# Fitting a nanobody to an elongation factor domain

The starting design is a 126-residue nanobody that sits against strands and loops of its target, a translation elongation factor EFTu/EF1A C-terminal domain-containing protein (possibly just one domain of it).

Target: MQQGGKKTIPINIKYYVITQPMKGKSGDISSWSLVLNVQRCELLEPDQRVGFGKAYFLVEDAPSFLLKKGFTMNIYEGSKLVGKAEVL

Starting nanobody: QVQLVESGGGLVQAGDSLRLSCAASGRTDSAYAMGWFRQALGKEREFVAVIAWSTGVTYYTDSVKGRFTISRDNAKNTVYLQMNSLKPEDTAVYYCARIDLSPGRRLNRASDYDYWGQGTQVTVSS

Structure prediction before any mutation:
Amino acid sequence: MQQGGKKTIPINIKYYVITQPMKGKSGDISSWSLVLNVQRCELLEPDQRVGFGKAYFLVEDAPSFLLKKGFTMNIYEGSKLVGKAEVL
Amino acid sequence: QVQLVESGGGLVQAGDSLRLSCAASGRTDSAYAMGWFRQALGKEREFVAVIAWSTGVTYYTDSVKGRFTISRDNAKNTVYLQMNSLKPEDTAVYYCARIDLSPGRRLNRASDYDYWGQGTQVTVSS
Repeated sequence: MQQGGKKTIPINIKYYVITQPMKGKSGDISSWSLVLNVQRCELLEPDQRVGFGKAYFLVEDAPSFLLKKGFTMNIYEGSKLVGKAEVL
Repeated sequence: QVQLVESGGGLVQAGDSLRLSCAASGRTDSAYAMGWFRQALGKEREFVAVIAWSTGVTYYTDSVKGRFTISRDNAKNTVYLQMNSLKPEDTAVYYCARIDLSPGRRLNRASDYDYWGQGTQVTVSS
């Protein structure tokens, strides 16, 4: 699930975002590059959009072990919060 | 420009508690985190605790877990470090620091931080 200003969500292409800080596999605490492939987008509210698709971390140290059903995280474009993601 | 001013250090006995404050001024036009580092005499500056500003998520170095708590007051732009059950090995200069969030920048690495306070001495006698 994603929320941000009035942006359109890219569909069926790679969309690169940054996560909130999380501890990686080696113990480093960082924001992590996340690749989204949004396959479908719906309008939940007049100004709120939800994208559905697949996601993966770009680097190996990123905490992929946290990506279990129900996990949520904020996502950013650079320094701007653009929404939240939830693992289904 | 970001300025960070620490306060609350002092001399205490083992087992005592102490609360450090860090008042921040300047701008918040990017996503950031604020943290505490410490440097004992003759040692490198080491990570103690960090709080991500927008989410309130916290992380601690292992030696302080369960004893130290980092918190924030958004209205005052202030970060706190509550230090309980202090030990002589906690003796150090404590620094407040701020890091702007970006991939590849590690919140537990002092060299990645953008802004630093002048430090406040905490001395724990046995």

Numbering is sequential along each chain, without antibody conventions. Every structure and binding effect here is computed rather than measured.

In the nanobody's CDR3, Leu107 pairs backbones with target Ile29 and packs against it and target Pro21, while Arg109 forms a salt bridge with target Asp28. In CDR2, Tyr59 lies across target Met22, Lys23 and Ile29, and Ser54 hydrogen-bonds to target Tyr76. CDR1's Ala31 rests on target Tyr76 and Ser79.

Substitutions are always in the nanobody and are made on the current lead, initially this design.

## Design 1

Q: What follows from Ser30 to Thr, Tyr59 to Thr and Leu101 to Val, one in each CDR?

A: Predicted affinity is lower, and no reliable pose emerges. Ser30 only grazed target Ser79, but Tyr59 covered target Met22, Lys23 and Ile29, and Leu101 met target Pro21. Shortening those two may sacrifice packing, though their effects cannot be separated.

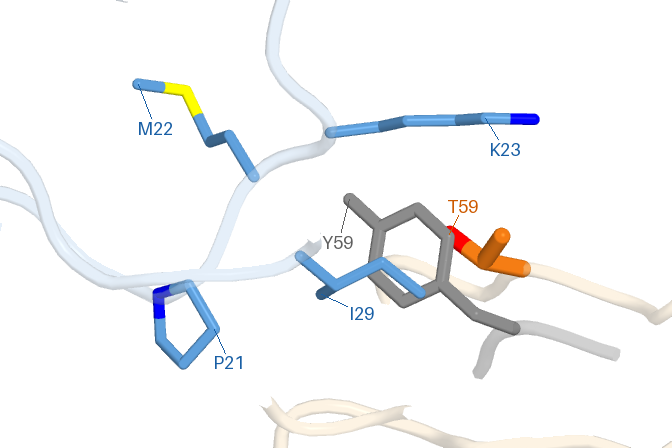
Tyr59 to Thr near target Pro21, Met22, Lys23 and Ile29, with the old side chain gray, the new one orange and target residues blue. In every panel, a dashed line is a polar contact in that particular model; only those that persist from model to model count as bonds in the text.

## Design 2

Q: How does the nanobody fare with Ala31 to Gln, Tyr59 to Met and Leu107 to Phe?

A: The calculation disfavors the set and cannot place it confidently. All three original residues packed against the target. Glutamine may crowd target Tyr76 and Ser79, methionine lacks tyrosine's flat ring, and phenylalanine reshapes the contact with target Pro21 and Ile29. Any could be responsible.

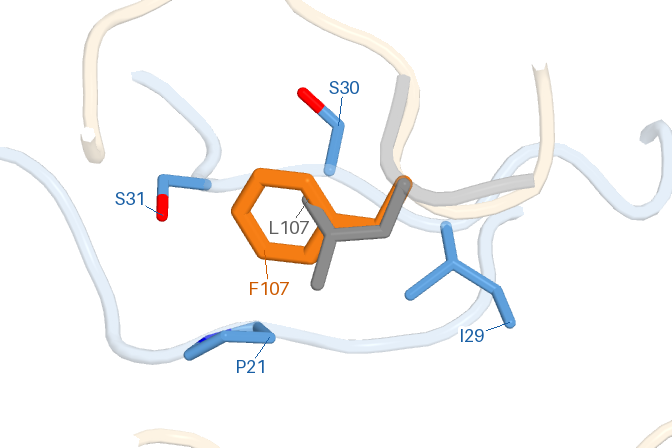
Leu107 to Phe beside target Pro21, Ile29, Ser30 and Ser31.

## Design 3

Q: What does Leu101 to Phe do alone in CDR3?

A: Predicted affinity is about the same, so the lead stands. The ring keeps leucine's contact with target Pro21 and also reaches target Tyr76. An added contact need not bring a net gain.

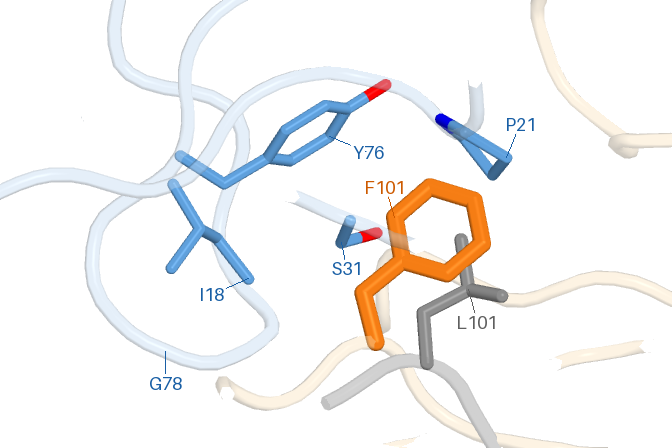
Leu101 to Phe among target Ile18, Pro21, Ser31, Tyr76 and Gly78.

## Design 4

Q: What happens when CDR1 loses a charge through Asp29 to Asn?

A: The calculation is essentially indifferent, and Asp29 stays. Both side chains merely brush target Ser79, suggesting that this charge contributes little.

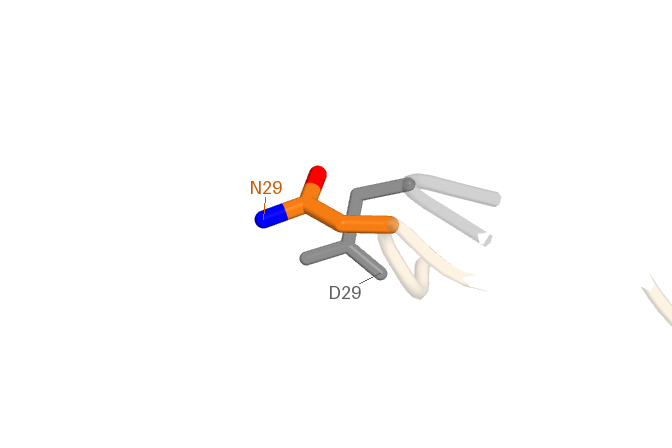
Asp29 to Asn, with no target residue near enough to draw.

## Design 5

Q: What comes of Asp29 to Glu with Arg106 to Pro?

A: The pair is disfavored by the calculation and yields no dependable pose. Asp29 was peripheral, whereas Arg106 lay against target Asp28. Proline removes a positive charge there and constrains CDR3's backbone, making it the likelier, though unproven, cause.

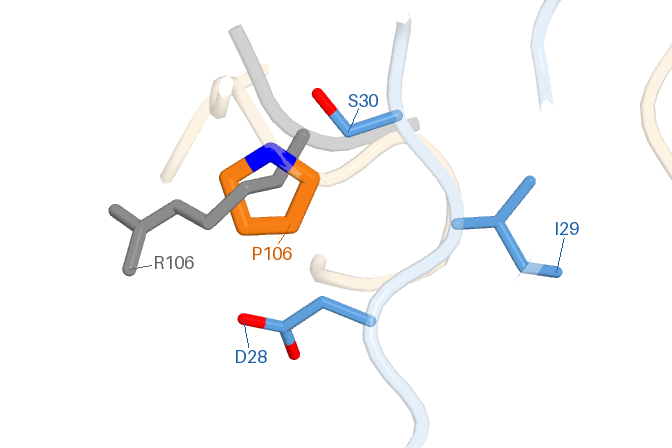
Arg106 to Pro beside target Asp28, Ile29 and Ser30.

## Design 6

Q: How does CDR3 respond to Gly104 to His, Arg106 to Tyr and Leu107 to Trp?

A: Predicted affinity falls, and the pose is uncertain. Gly104 skimmed target Ser30 and Ser31, Arg106 met target Asp28, and Leu107 paired with target Ile29. Three bulky rings may be too much for this stretch.

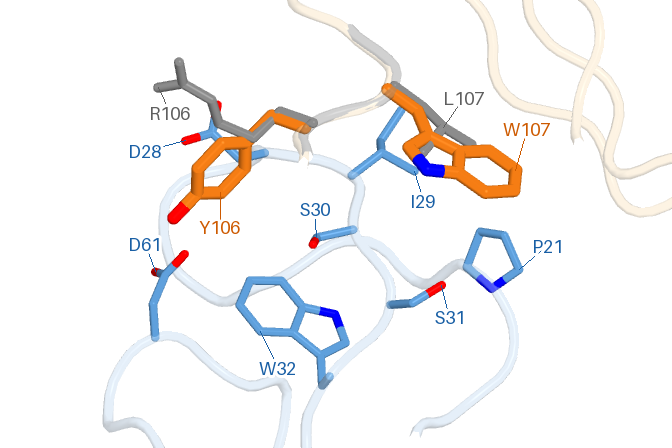
Leu107 to Trp and Arg106 to Tyr, with target Pro21, Asp28, Ile29, Ser30 and Ser31 among the residues drawn.

## Design 7

Q: What is the effect of Thr55 to Phe in CDR2?

A: Predicted affinity is higher, making this the current lead. Threonine hardly reached target Gln20 and Asn74, whereas phenylalanine packs against target Gln20, Pro21 and Tyr76. Covering that surface apparently outweighs losing Ala52's contact with target Pro21 and Ser54's hydrogen bond to target Tyr76.

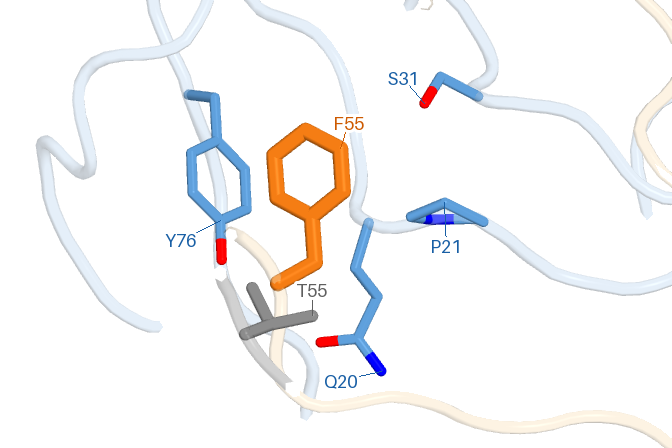
Thr55 to Phe near target Gln20, Pro21, Ser31 and Tyr76, with the old binder overlaid on the new pose.

## Design 8

Q: What results from Ser30 to Gly, Leu101 to Phe and Leu107 to Tyr?

A: Predicted affinity hardly moves, and none is kept. Position 30 has no steady contact either way. Leu101 also has none in the current lead, but Phe101 reaches target Ile18, Ser31 and Gly78. Tyr107 preserves leucine's contacts and hydrogen-bonds to target Ser31, while Asn108 trades a bond to target Gly27's backbone for one to target Asp28. These contacts do not explain the flat result.

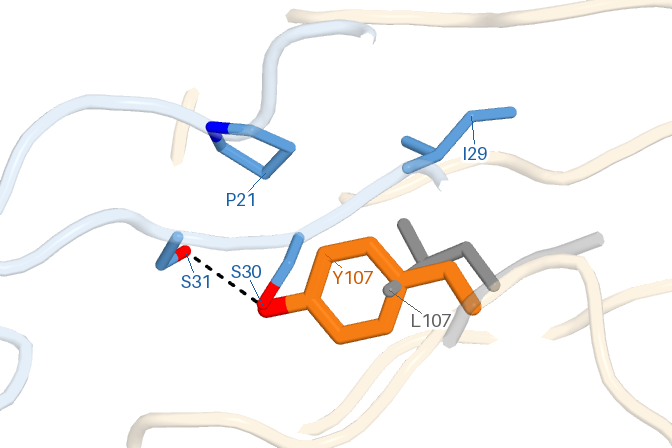
Leu107 to Tyr alongside target Pro21, Ile29, Ser30 and Ser31.

## Design 9

Q: What about Ser54 to Asp, Ser102 to Gly and Leu107 to Tyr?

A: The calculation favors this set, and all three enter the current lead. Tyr107 keeps the backbone pairing, extends its packing to target Ser30 and Ser31, and hydrogen-bonds to the latter, as suits a ring with a polar tip. Asp54 and Gly102 touch the target only lightly, as the serines did.

Ala31 gains packing on target Tyr76 and a backbone bond with target Ser79, and Ala52 regains target Pro21, while Phe55 leaves target Gln20, Pro21 and Tyr76. Glycine's flexibility may permit this shift, but no substitution earns sole credit.

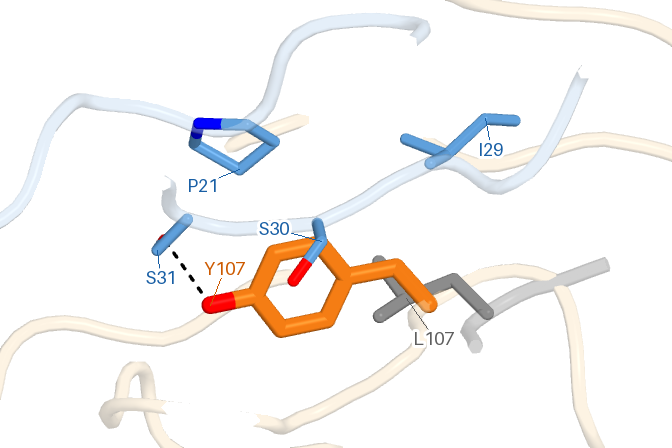
Leu107 to Tyr with target Pro21, Ile29, Ser30 and Ser31.

## Design 10

Q: What does pairing Val57 to Ile in CDR2 with Leu101 to Phe do?

A: Predicted affinity rises, and both join the current lead. The longer Ile57 packs against target Gln20, which valine only grazed. Phe101 adds target Ser79 to the Pro21 and Tyr76 that leucine now contacts, and Asp54 gains a hydrogen bond to target Tyr76. Since Phe101 made little difference earlier, the gain may depend on Ile57 or the altered surroundings.

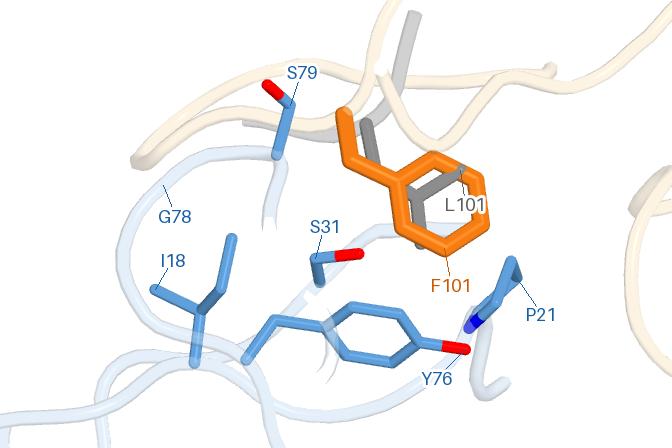
Leu101 to Phe amid target Ile18, Pro21, Ser31, Tyr76, Gly78 and Ser79.

## Design 11

Q: How do Phe101 to Asn and Arg109 to Trp affect CDR3?

A: Predicted affinity is far lower. Asn101 exchanges packing on target Pro21, Tyr76 and Ser79 for a hydrogen bond to target Ser31. Trp109 hydrogen-bonds to target Asp28 but cannot form arginine's salt bridge, and Asn108 loses its bond to that aspartate. The new bonds seem poor replacements for nonpolar packing and charge pairing.

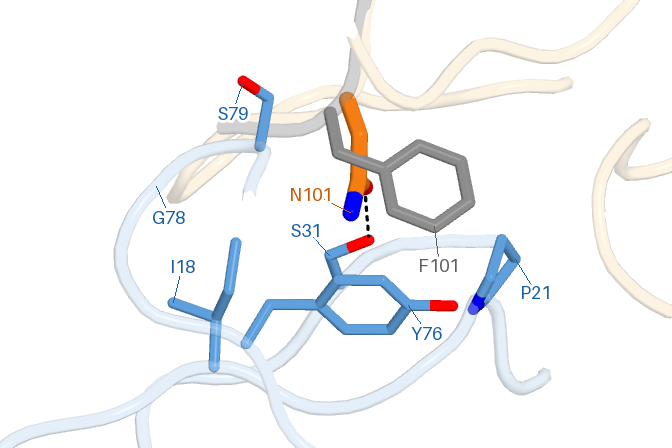
Phe101 to Asn among target Ile18, Pro21, Ser31, Tyr76, Gly78 and Ser79.

## Design 12

Q: What happens with Asn108 to Lys alone?

A: The calculation disfavors it. Asparagine hydrogen-bonded to target Asp28 and target Ile29's backbone; lysine still packs on Ile29 but bonds to target Gly27's backbone instead. The salt bridge with target Asp28 passes from Arg109 to Arg106, and framework Phe47 loses target Ile29. A short amide apparently fits this network better than another positive charge.

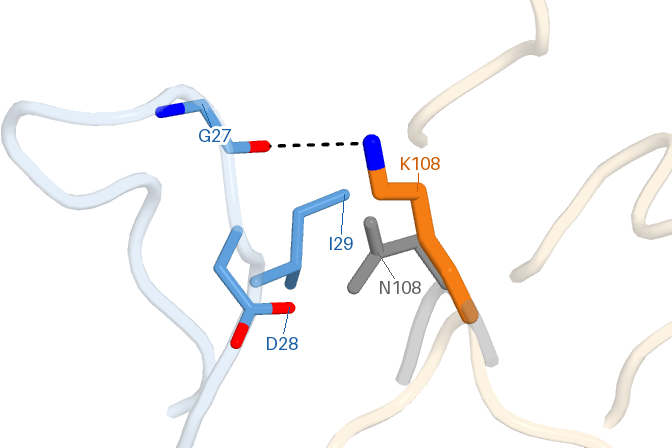
Asn108 to Lys beside target Gly27, Asp28 and Ile29.

## Design 13

Q: What is the outcome of Phe101 to Ser, Arg106 to Thr and Asn108 to Met?

A: Predicted affinity drops steeply, and no trustworthy pose remains. The set removes the ring against target Pro21 and Tyr76, the arginine beside target Asp28, and the amide bonding to target Asp28 and Ile29. Weakening both patches together probably explains the size of the drop.

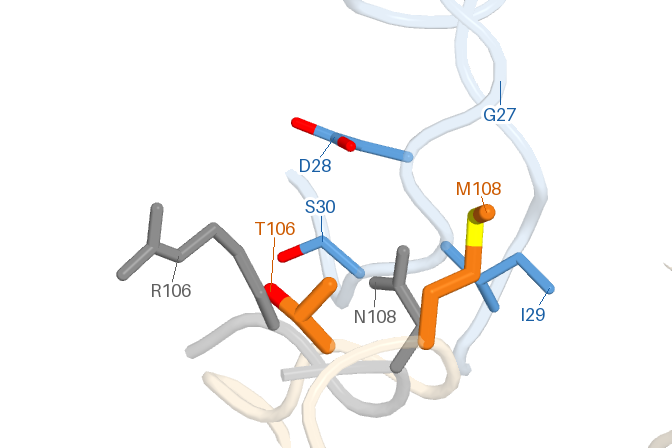
Asn108 to Met and Arg106 to Thr near target Gly27, Asp28, Ile29 and Ser30.

## Design 14

Q: What follows from Ser30 to Leu with Arg109 to Lys?

A: Predicted affinity stays roughly level, and the current lead is retained. Leu30 packs on target Ser79 where serine hydrogen-bonded, and Phe101 switches from packing on that residue to a backbone hydrogen bond. Lys109 scarcely reaches target Asp28, so the salt bridge appears dispensable here, at least with a positive charge retained.

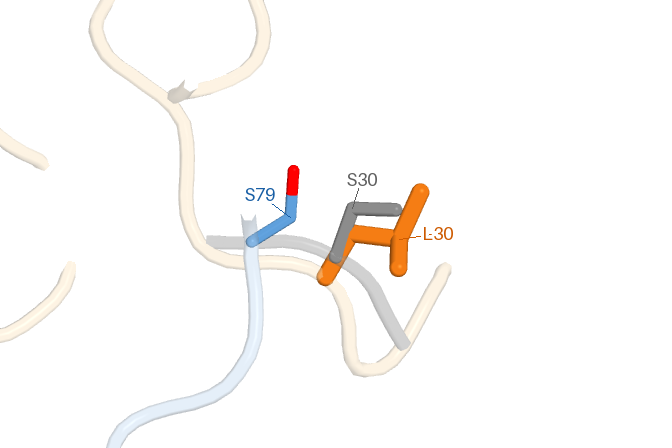
Ser30 to Leu next to target Ser79.

## Design 15

Q: What does Ala31 to Leu do in CDR1?

A: It is strongly disfavored by the calculation. Leucine still packs on target Tyr76 and Ser79 but loses alanine's backbone bond with the latter. Asp54's bond to target Tyr76 disappears, as does the packing Phe55 now has on target Asn74 and Leu81. Although Phe101 gains target Ile18, Ser31 and Gly78, the extra bulk seems to pry CDR1 and CDR2 out of position.

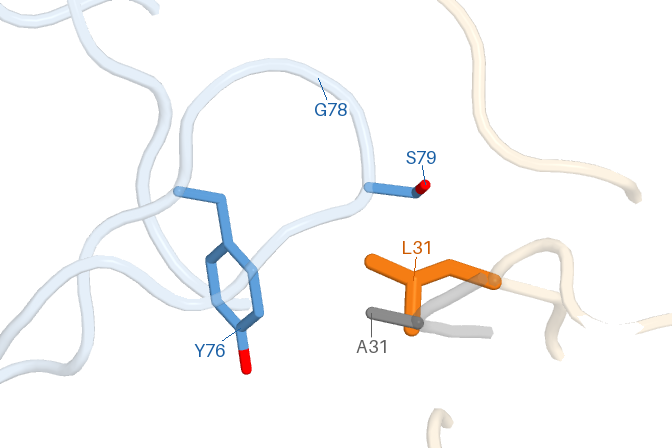
Ala31 to Leu against target Tyr76, Gly78 and Ser79.

## Design 16

Q: How does Asp29 to Leu with Pro103 to Ser fare?

A: Predicted affinity is lower. Position 29 still only brushes target Ser79. Ser103 hydrogen-bonds to target Ser33 but gives up proline's packing on target Ile18, and Phe55 loses target Leu81. Losing proline's rigid, nonpolar ring is the likelier cause, though it is not tested alone.

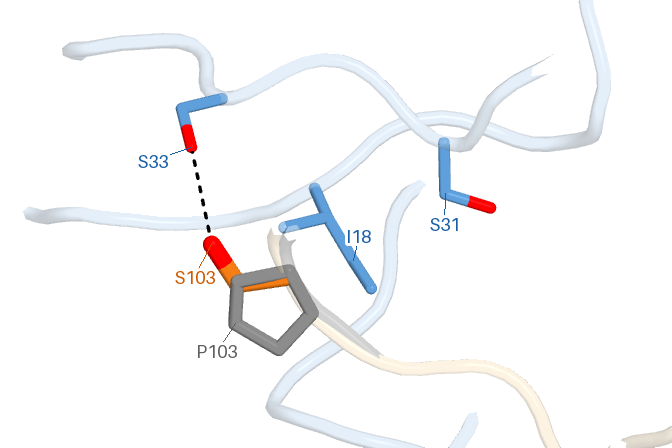
Pro103 to Ser near target Ile18, Ser31 and Ser33.

## What this target wants

Design 10 is the overall best, with far higher predicted affinity than the start and a moderately confident modelled interface. It carries Ser54 to Asp, Thr55 to Phe, Val57 to Ile, Leu101 to Phe, Ser102 to Gly and Leu107 to Tyr.

Final nanobody: QVQLVESGGGLVQAGDSLRLSCAASGRTDSAYAMGWFRQALGKEREFVAVIAWDFGITYYTDSVKGRFTISRDNAKNTVYLQMNSLKPEDTAVYYCARIDFGPGRRYNRASDYDYWGQGTQVTVSS

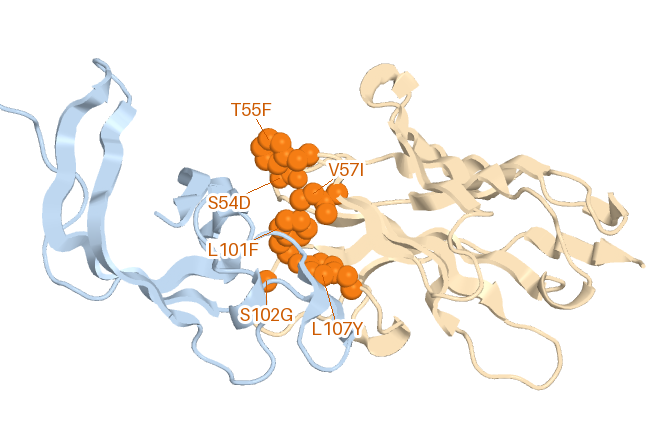
The final complex, with the target pale blue, the nanobody pale orange and side chains that differ from the start as orange spheres.

Around target Pro21 and Tyr76, the predictions favor nonpolar packing from the nanobody: Phe101 against both, Ile57 on target Gln20, and Pro103 on target Ile18. Phe55, the only substitution favored on its own, ends up on target Asn74 and Leu81. Position 31 does best small, allowing backbone pairing with target Ser79, while Asp54 hydrogen-bonds to target Tyr76.

Along target Asp28 to Ser31, they favor Tyr107 for packing and hydrogen bonding, Asn108's short amide, and positive residues at 106 and 109. Tyr59 is worth keeping across target Pro21 to Lys23, though it was only replaced in combination.

The clearest things to avoid are leucine at 31 and lysine at 108. Combinations that shrink 101, replace Pro103 or Arg106, or put phenylalanine or tryptophan at 107 are also disfavored by the calculation.